Designing a nanobody against a DUF4136 protein from Nitrosomonas

How can one binder suit a surface where oily and charged side chains lie close together? Covering hydrophobic groups is favorable, but covering a charge strips away its water, a cost that hydrogen bonds or salt bridges must repay. That is the problem posed by this target, a DUF4136 domain-containing protein from Nitrosomonas. All structures and binding effects here are computed estimates that experiments would have to confirm.

Target sequence: MTIRKLTLVFVYTALLGMMAGCASFDRVAVTKFEPTRTDANAQFFKFTAFADAAYPLTSEEAERIRIDWLETWLRDNNYDAKRYEVISRVPVLRKKGVFGDIYDIFYEVRVAK

Starting nanobody: QVQLVESGGGLVQPGGSLRLSCAASGFLFRFLPMYWVRQAPGKGPEWLSHMLGGGSSIKYTDSVKGRFTISRDNAKNTLYLQMNSLKPDDTAVYYCVAIDYDENYFEYWGQGTQVTVSS

Here is the predicted structure of the unmutated complex.
Amino acid sequence: MTIRKLTLVFVYTALLGMMAGCASFDRVAVTKFEPTRTDANAQFFKFTAFADAAYPLTSEEAERIRIDWLETWLRDNNYDAKRYEVISRVPVLRKKGVFGDIYDIFYEVRVAK
Amino acid sequence: QVQLVESGGGLVQPGGSLRLSCAASGFLFRFLPMYWVRQAPGKGPEWLSHMLGGGSSIKYTDSVKGRFTISRDNAKNTLYLQMNSLKPDDTAVYYCVAIDYDENYFEYWGQGTQVTVSS
């Protein structure tokens, strides 16, 4: 875990612990959500998730969890989680792990203004 | 200086139970996903269970579903595997593995604990 990611997780934990008790930060720990561009009609994001032996690329259950993470990112950034479009989904082999292949999955996401 | 130390293995009769522990240090335990993995003699590693750091998603491989239960105690930095209804085919060295999925991806492995299921 990088120093930057450790710092972000620590800050989130401290803030949430003060307000409502400890909550799961699983989404922040295993995904990225980054703005990419904006035009007159939409805001665009890159959402990065993973696939591995427990979260297979083609599993409907795993994909439902990945999409829930995306929708939570959208809500937490004050976007309507019911008004987005996944423009592309690109799995990329990251590493051949000891018990299965590890992928990054890159989603391009469009949210209408 | 990530350390993972498994314990609780041993010899048990078929149908018996064991509880494995994995003591963790050197990282923010509550934020890393964890696997339990086993390796029987002459076989490749087999993942058994996976748990996100906060426990919001837990997975089991089919061969252990209903018999094994993963849990974690983030205050004690400890991961557990409760193993019930043990079979001779469960004989293996059991490892806990911490996964960091960030841009540098790391697997952190313990040294393992032997489980032997035999009459």

Residues are numbered sequentially along each chain, without an antibody numbering scheme. In the starting model, the binder's CDR2 loop gathers around target Asp26 and Tyr55, CDR1 reaches target Phe25 and Asp52, and CDR3 lies along target Arg94 and Lys95. The binder's framework covers target Val98 and Phe99. Every edit names a binder residue, and each trial is compared with the baseline, the best design so far.

What does Phe27→Met + Asn104→Lys do to the starting design? Phe27, in CDR1, has no steady target contact, and Asn104, in CDR3, only grazes target Thr2 and Arg94. Predicted affinity rises, and both edits enter the baseline. Met27 also lacks a steady contact, while Lys104 just brushes target Lys95. Elsewhere, binder Val97 gains packing on target Phe99 and binder Tyr105 engages target Asp104, though some other contacts disappear. The benefit may be indirect, since the edited residues' own contacts do not explain it.

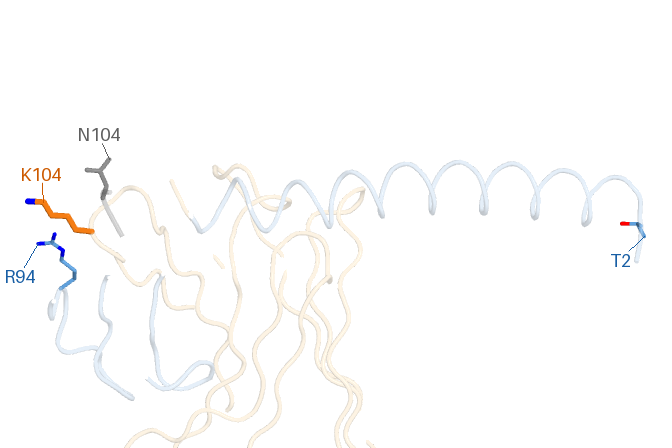
Asn104→Lys near target Thr2 and Arg94, with the old side chain gray, the new one orange and target residues blue. Throughout, dashed lines are the polar contacts of just the one model drawn; only those that persist from model to model count as bonds in the text.

How does Tyr35→His + Gly53→His fare? Tyr35, in CDR1, hydrogen-bonds to target Asp52 and the Ala54 backbone, and packs on target Ala54 and Phe99. Gly53, in CDR2, lightly touches target Asp26. The result is a large predicted loss. His35 keeps only the Phe99 contact, and His53 rests on target Phe25. Histidine probably cannot reach the partners of the tyrosine hydroxyl, although either edit could contribute.

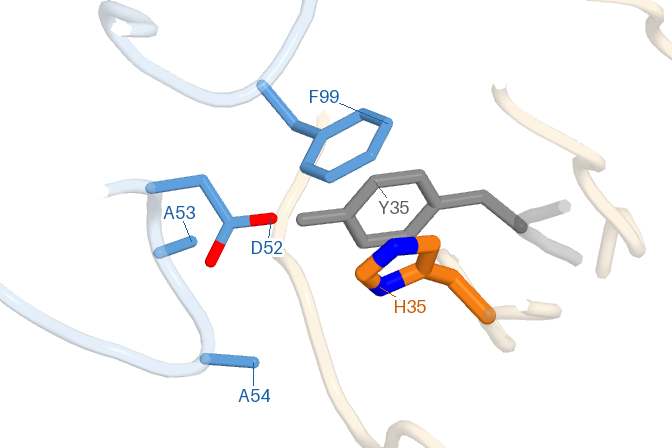
Tyr35→His beside target Asp52, Ala54 and Phe99.

What follows from Tyr101→Val + Glu107→Tyr, both in CDR3? Tyr101 packs on target Val30 and Phe50, while Glu107 lies against target Lys95 and hydrogen-bonds to the target Val98 backbone. Predicted affinity falls sharply. Val101 has no steady contact, and Tyr107 trades its position's former partners for target Phe99 and Ile102. Valine seems too short to replace the ring, and removing an acid beside a lysine may add to the cost.

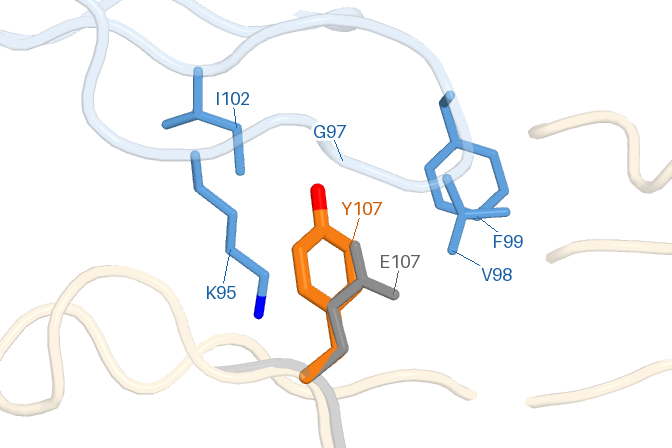
Glu107→Tyr near target Lys95, Val98, Phe99 and Ile102, with the old binder laid onto the new pose.

Within CDR2, what is the effect of Gly53→Tyr + Ser56→Ile? Gly53 grazes target Asp26. Ser56 packs on target Ala23 and Asp26, hydrogen-bonding to the aspartate through both backbone and side chain. The predicted loss is large, and the model cannot place the binder reliably. No new contacts can be read, but isoleucine has no hydroxyl to offer the carboxylate, and the added bulk may crowd the loop.

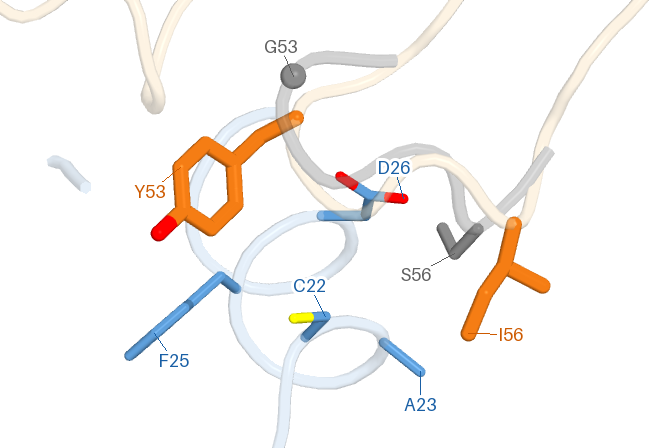
Ser56→Ile + Gly53→Tyr near target Ala23, Phe25 and Asp26.

Where does Leu52→Glu + Tyr105→Gln lead? Leu52, in CDR2, rests on target Asp26. Tyr105, in CDR3, packs on target Phe50, Arg94, Ile102 and Asp104, and hydrogen-bonds to that aspartate. Predicted affinity falls steeply, and the binding arrangement becomes uncertain. Glutamate could repel target Asp26, while glutamine offers less hydrophobic surface than the ring it replaces.

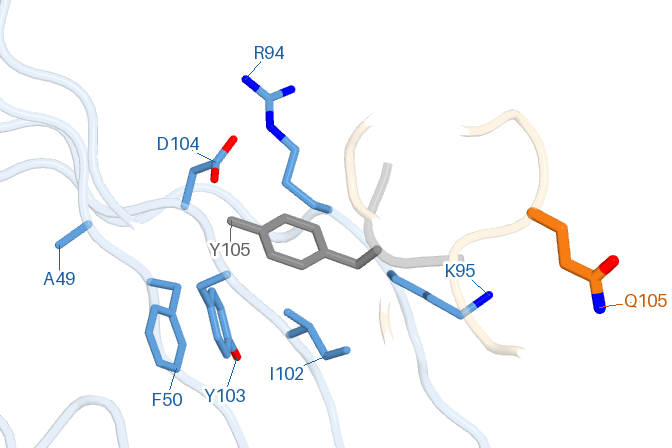
Tyr105→Gln near target Phe50, Arg94, Ile102 and Asp104, with the variant laid onto the earlier design's pose.

How does the binder respond to Leu52→Asn + Gly54→Pro? Both positions face target Asp26, Leu52 through packing and Gly54 through a backbone hydrogen bond. This trial brings a large predicted loss and no dependable model of the complex. Proline lacks the backbone NH needed to donate that bond, which is a plausible cause. The loss of leucine's hydrophobic bulk may matter too.

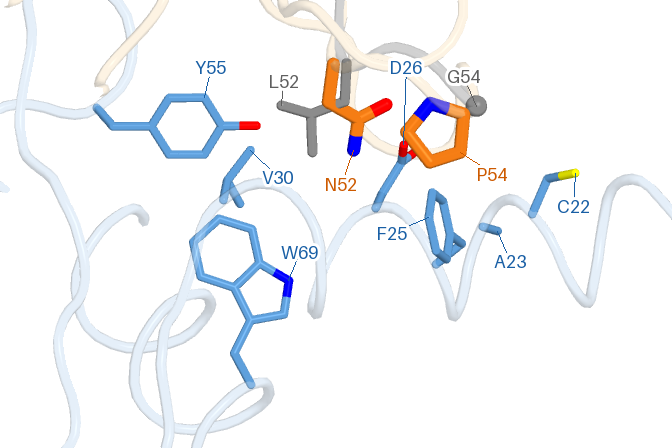
Leu52→Asn + Gly54→Pro around target Asp26, with the variant laid onto the earlier design's pose.

What happens with Gly54→Pro + Tyr105→Arg? Gly54 bonds to target Asp26, and Tyr105 sits among target Phe50, Arg94, Ile102 and Asp104. Predicted affinity falls far below the baseline, with the binder's placement unresolved. Proline again removes a backbone donor. Arginine could in principle pair with target Asp104, but it also brings positive charge toward target Arg94 and Lys95.

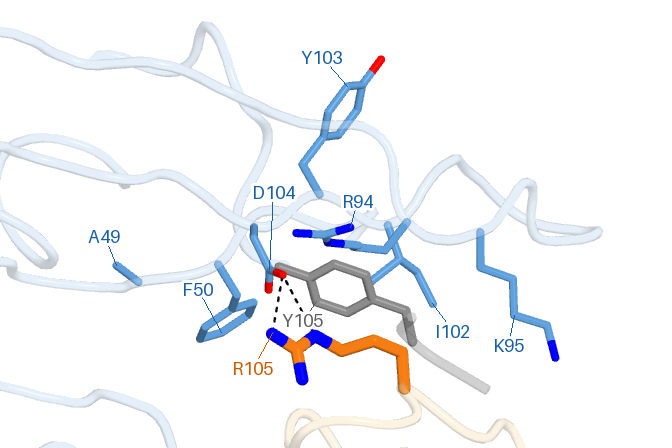
Tyr105→Arg among target Phe50, Arg94, Lys95, Ile102 and Asp104.

What does Leu52→Val + Gly54→Asp change? The old leucine packs on target Asp26, and the glycine backbone hydrogen-bonds to it. A large predicted loss follows, without a trustworthy bound structure. Binder Asp54 retains a backbone NH but would set one negative charge beside another. The shorter valine may also leave a gap.

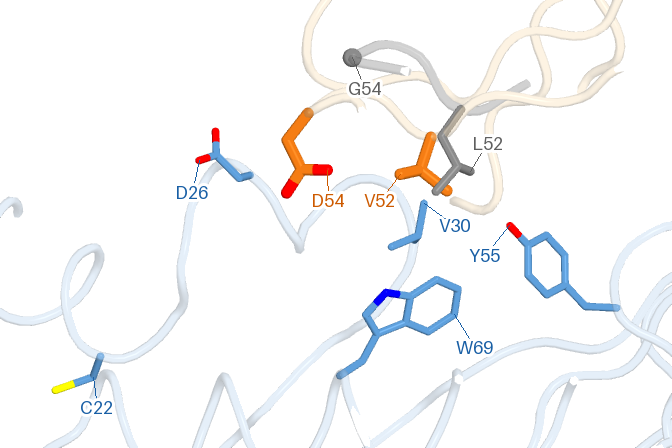
Leu52→Val + Gly54→Asp near target Asp26, Val30 and Tyr55.

How does Gly53→Pro + Ser57→Val compare with the baseline? Gly53 has only slight contact with target Asp26, and Ser57, also in CDR2, hydrogen-bonds to target Tyr55. Predicted affinity falls. Pro53 packs on target Phe25, and Val57 on target Tyr55 and Ile65. The added packing apparently fails to repay the serine's lost hydrogen bond, the glycine's lost flexibility, or both.

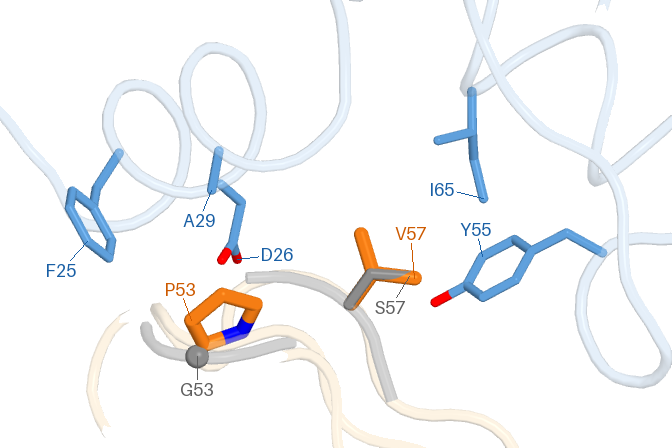
Ser57→Val + Gly53→Pro near target Phe25, Asp26, Tyr55 and Ile65, with the old binder laid onto the new pose.

What comes of Ser57→Pro + Tyr101→Gln? Ser57 hydrogen-bonds to target Tyr55, and Tyr101 covers target Val30 and Phe50. The pair gives a large predicted loss. Pro57 packs on target Tyr55 and Ile65 and makes a backbone hydrogen bond to the tyrosine, while Gln101 keeps Val30 but loses Phe50. Binder Tyr35 also releases target Ala54, and binder Gly55 loses its bond to target Asp26, suggesting that the disturbance spreads beyond the edited sites.

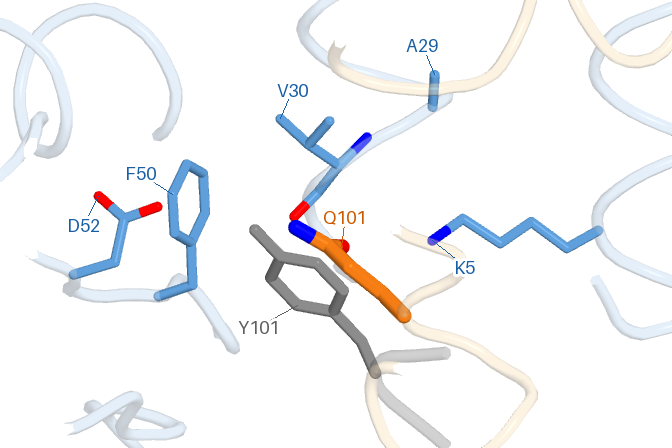
Tyr101→Gln near target Val30, Phe50 and Asp52.

What is the outcome of Phe31→Ser + Ser56→Arg? Phe31, in CDR1, packs on target Phe25, and Ser56 hydrogen-bonds to target Asp26. Predicted affinity falls markedly. Ser31 merely brushes target Ala29, and Arg56 lies against target Cys22 with no salt bridge to Asp26. An opposite charge is no guarantee of a partner: arginine may be too long here. Losing the aromatic contact could be costly as well.

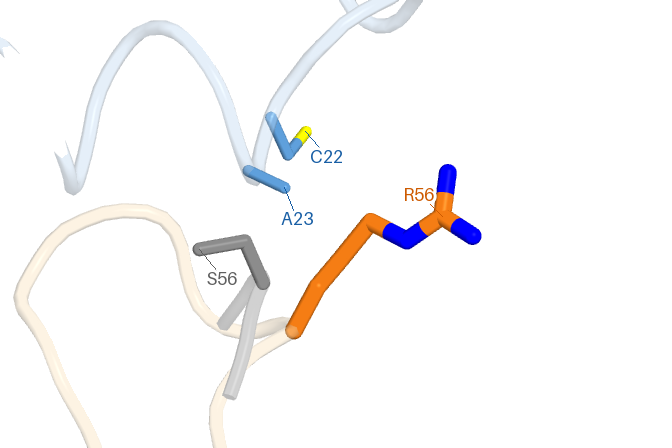
Ser56→Arg near target Cys22 and Ala23, with the old binder laid onto the new pose.

How do the conservative edits Tyr35→Phe + Val97→Ile turn out? Tyr35 hydrogen-bonds to target Asp52 and the Ala54 backbone and packs on target Ala54 and Phe99. Val97, at the base of CDR3, also packs on Phe99. There is a predicted loss. Ile97 keeps its position's contact, but Phe35 retains only the packing on Ala54. As with histidine earlier, the missing hydroxyl is the likely cause, though this trial does not isolate it.

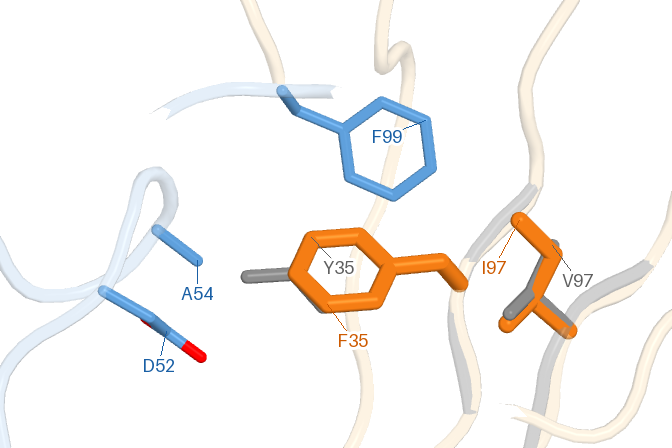
Tyr35→Phe + Val97→Ile beside target Asp52, Ala54 and Phe99, with the old binder laid onto the new pose.

What does Gly55→Ala + Glu107→Tyr bring? Gly55, in CDR2, makes a backbone hydrogen bond to target Asp26, and Glu107 contacts target Lys95 and the Val98 backbone. The predicted loss is large. Ala55 preserves its bond, while Tyr107 packs on target Lys95, Gly97 and Ile102 without the bond to Val98. Both trials with Tyr107 lose that bond and the negative charge, which suggests glutamate suits this spot better.

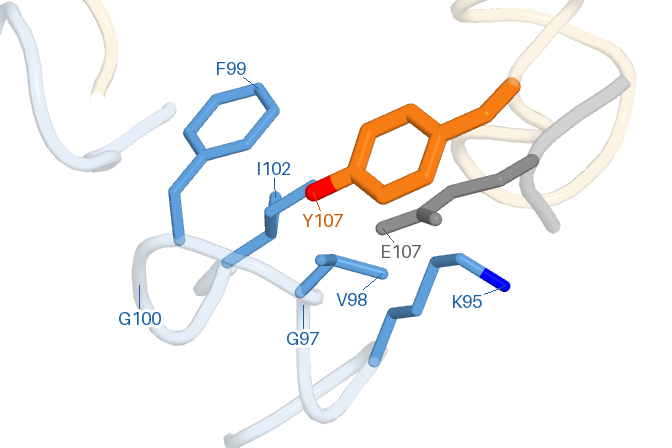
Glu107→Tyr near target Lys95, Gly97, Val98 and Ile102.

How does the model respond to Gly53→Val + Tyr101→Leu? Gly53 skims target Asp26, and Tyr101 packs on target Val30 and Phe50. Predicted affinity falls a long way. Yet Leu101 keeps both packing partners, and Val53 packs on target Phe25 and makes a backbone hydrogen bond to Asp26. These contacts do not explain the loss. Valine may strain the loop, or leucine may fit less well than a flat ring with a hydroxyl.

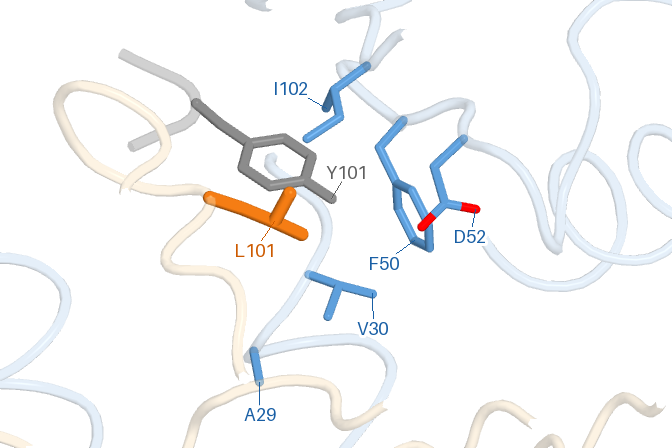
Tyr101→Leu near target Val30, Phe50 and Asp52.

What results from Lys59→His + Tyr101→Asp? Lys59, in CDR2, packs on target Ala54 and Tyr55 and forms a salt bridge with target Glu61. Tyr101 lies on target Val30 and Phe50. The trial yields a large predicted loss and an unreliable placement of the binder. Histidine, shorter and mostly neutral, is unlikely to keep the salt bridge, and aspartate would put a charge on a hydrophobic patch near target Asp52.

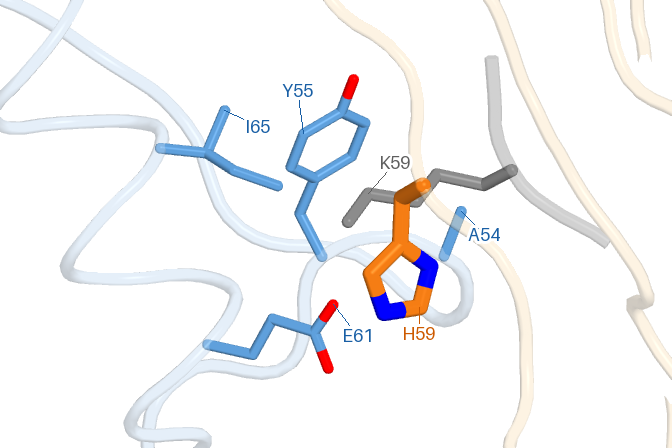
Lys59→His beside target Ala54, Tyr55 and Glu61.

What is predicted for Leu52→Tyr + Tyr105→Trp? Leu52 packs on target Asp26, and Tyr105 contacts target Phe50, Arg94, Ile102 and Asp104. Predicted affinity falls heavily, and no convincing complex emerges. Both replacements are larger, so crowding at either site is a reasonable guess.

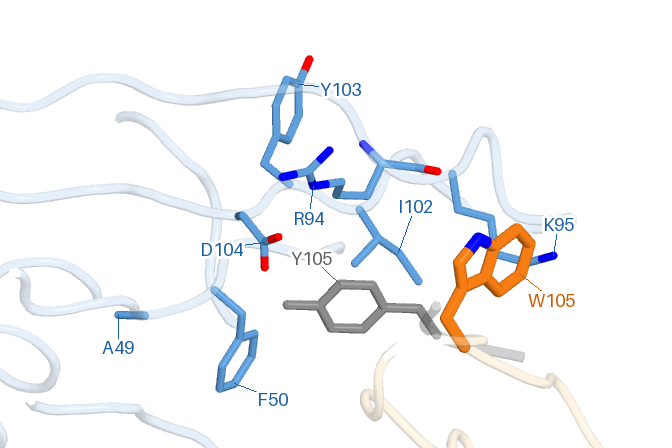
Tyr105→Trp near target Phe50, Arg94, Ile102 and Asp104, with the variant laid onto the earlier design's pose.

What happens with Gly54→Ser + Tyr105→Leu? Gly54 bonds to target Asp26 through its backbone, while Tyr105 packs on target Phe50, Arg94, Ile102 and Asp104 and hydrogen-bonds to the last. This is a predicted gain, and both edits join the baseline. Ser54 keeps the backbone bond and adds a side-chain bond to Asp26, although binder Gly55 and Ser56 lose their backbone bonds to it. Leu105 packs on target Arg94, Lys95 and Ile102, and binder Tyr35 and Tyr101 gain packing on target Asp52. Serine probably suits the carboxylate as a small, neutral donor, and leucine may fit the hydrocarbon stems of the basic side chains. Neither edit can be credited alone.

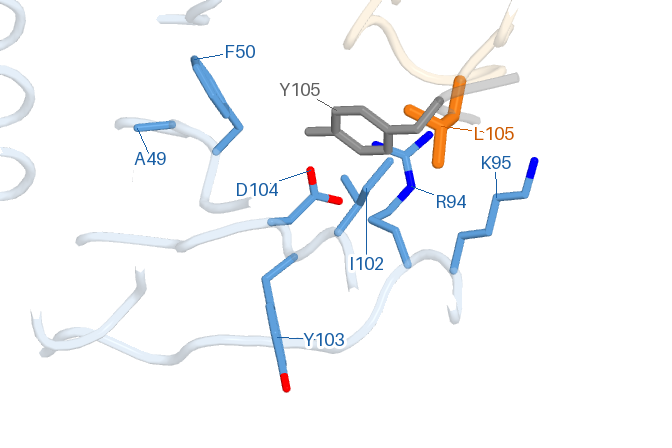
Tyr105→Leu near target Phe50, Arg94, Lys95, Ile102 and Asp104.

The best design overall carries Phe27→Met + Gly54→Ser + Asn104→Lys + Tyr105→Leu. It shows a large predicted gain over the start, with a confidently modelled interface.

Final nanobody: QVQLVESGGGLVQPGGSLRLSCAASGMLFRFLPMYWVRQAPGKGPEWLSHMLGSGSSIKYTDSVKGRFTISRDNAKNTLYLQMNSLKPDDTAVYYCVAIDYDEKLFEYWGQGTQVTVSS

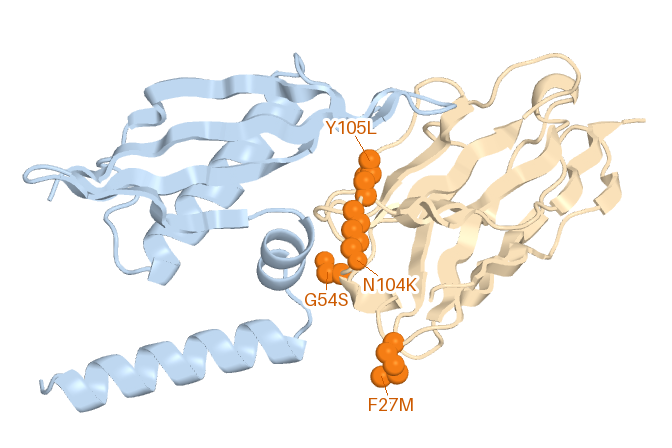
The whole final complex, with the target pale blue, the binder pale orange and side chains that differ from the start as orange spheres.

So what does this target want from a binder? Because edits come in pairs, each preference is an inference. Around target Asp26, the predictions favor small, neutral hydrogen-bond donors, with binder Gly53, Ser54 and Ser56 beside a packing Leu52. They favor Ser57 for bonding to target Tyr55 and Lys59 for pairing with target Glu61. Binder Tyr35 and Tyr101 each combine a hydroxyl for target Asp52 with a ring for nearby hydrophobic residues, and binder Phe31 covers target Phe25.

Along target Arg94, Lys95 and Ile102, the predictions favor a medium-sized hydrophobic side chain at binder position 105, with binder Glu107 forming a salt bridge to Lys95. The binder's framework residues Val37, Pro45, Trp47 and Trp109 cover the target's Ala53, Ala54, Val98 and Phe99, though no trial tests them. The predictions argue against acids, proline or extra bulk facing target Asp26, against replacing binder Tyr35 or Tyr101, and against trading a well-placed hydrogen bond for packing alone.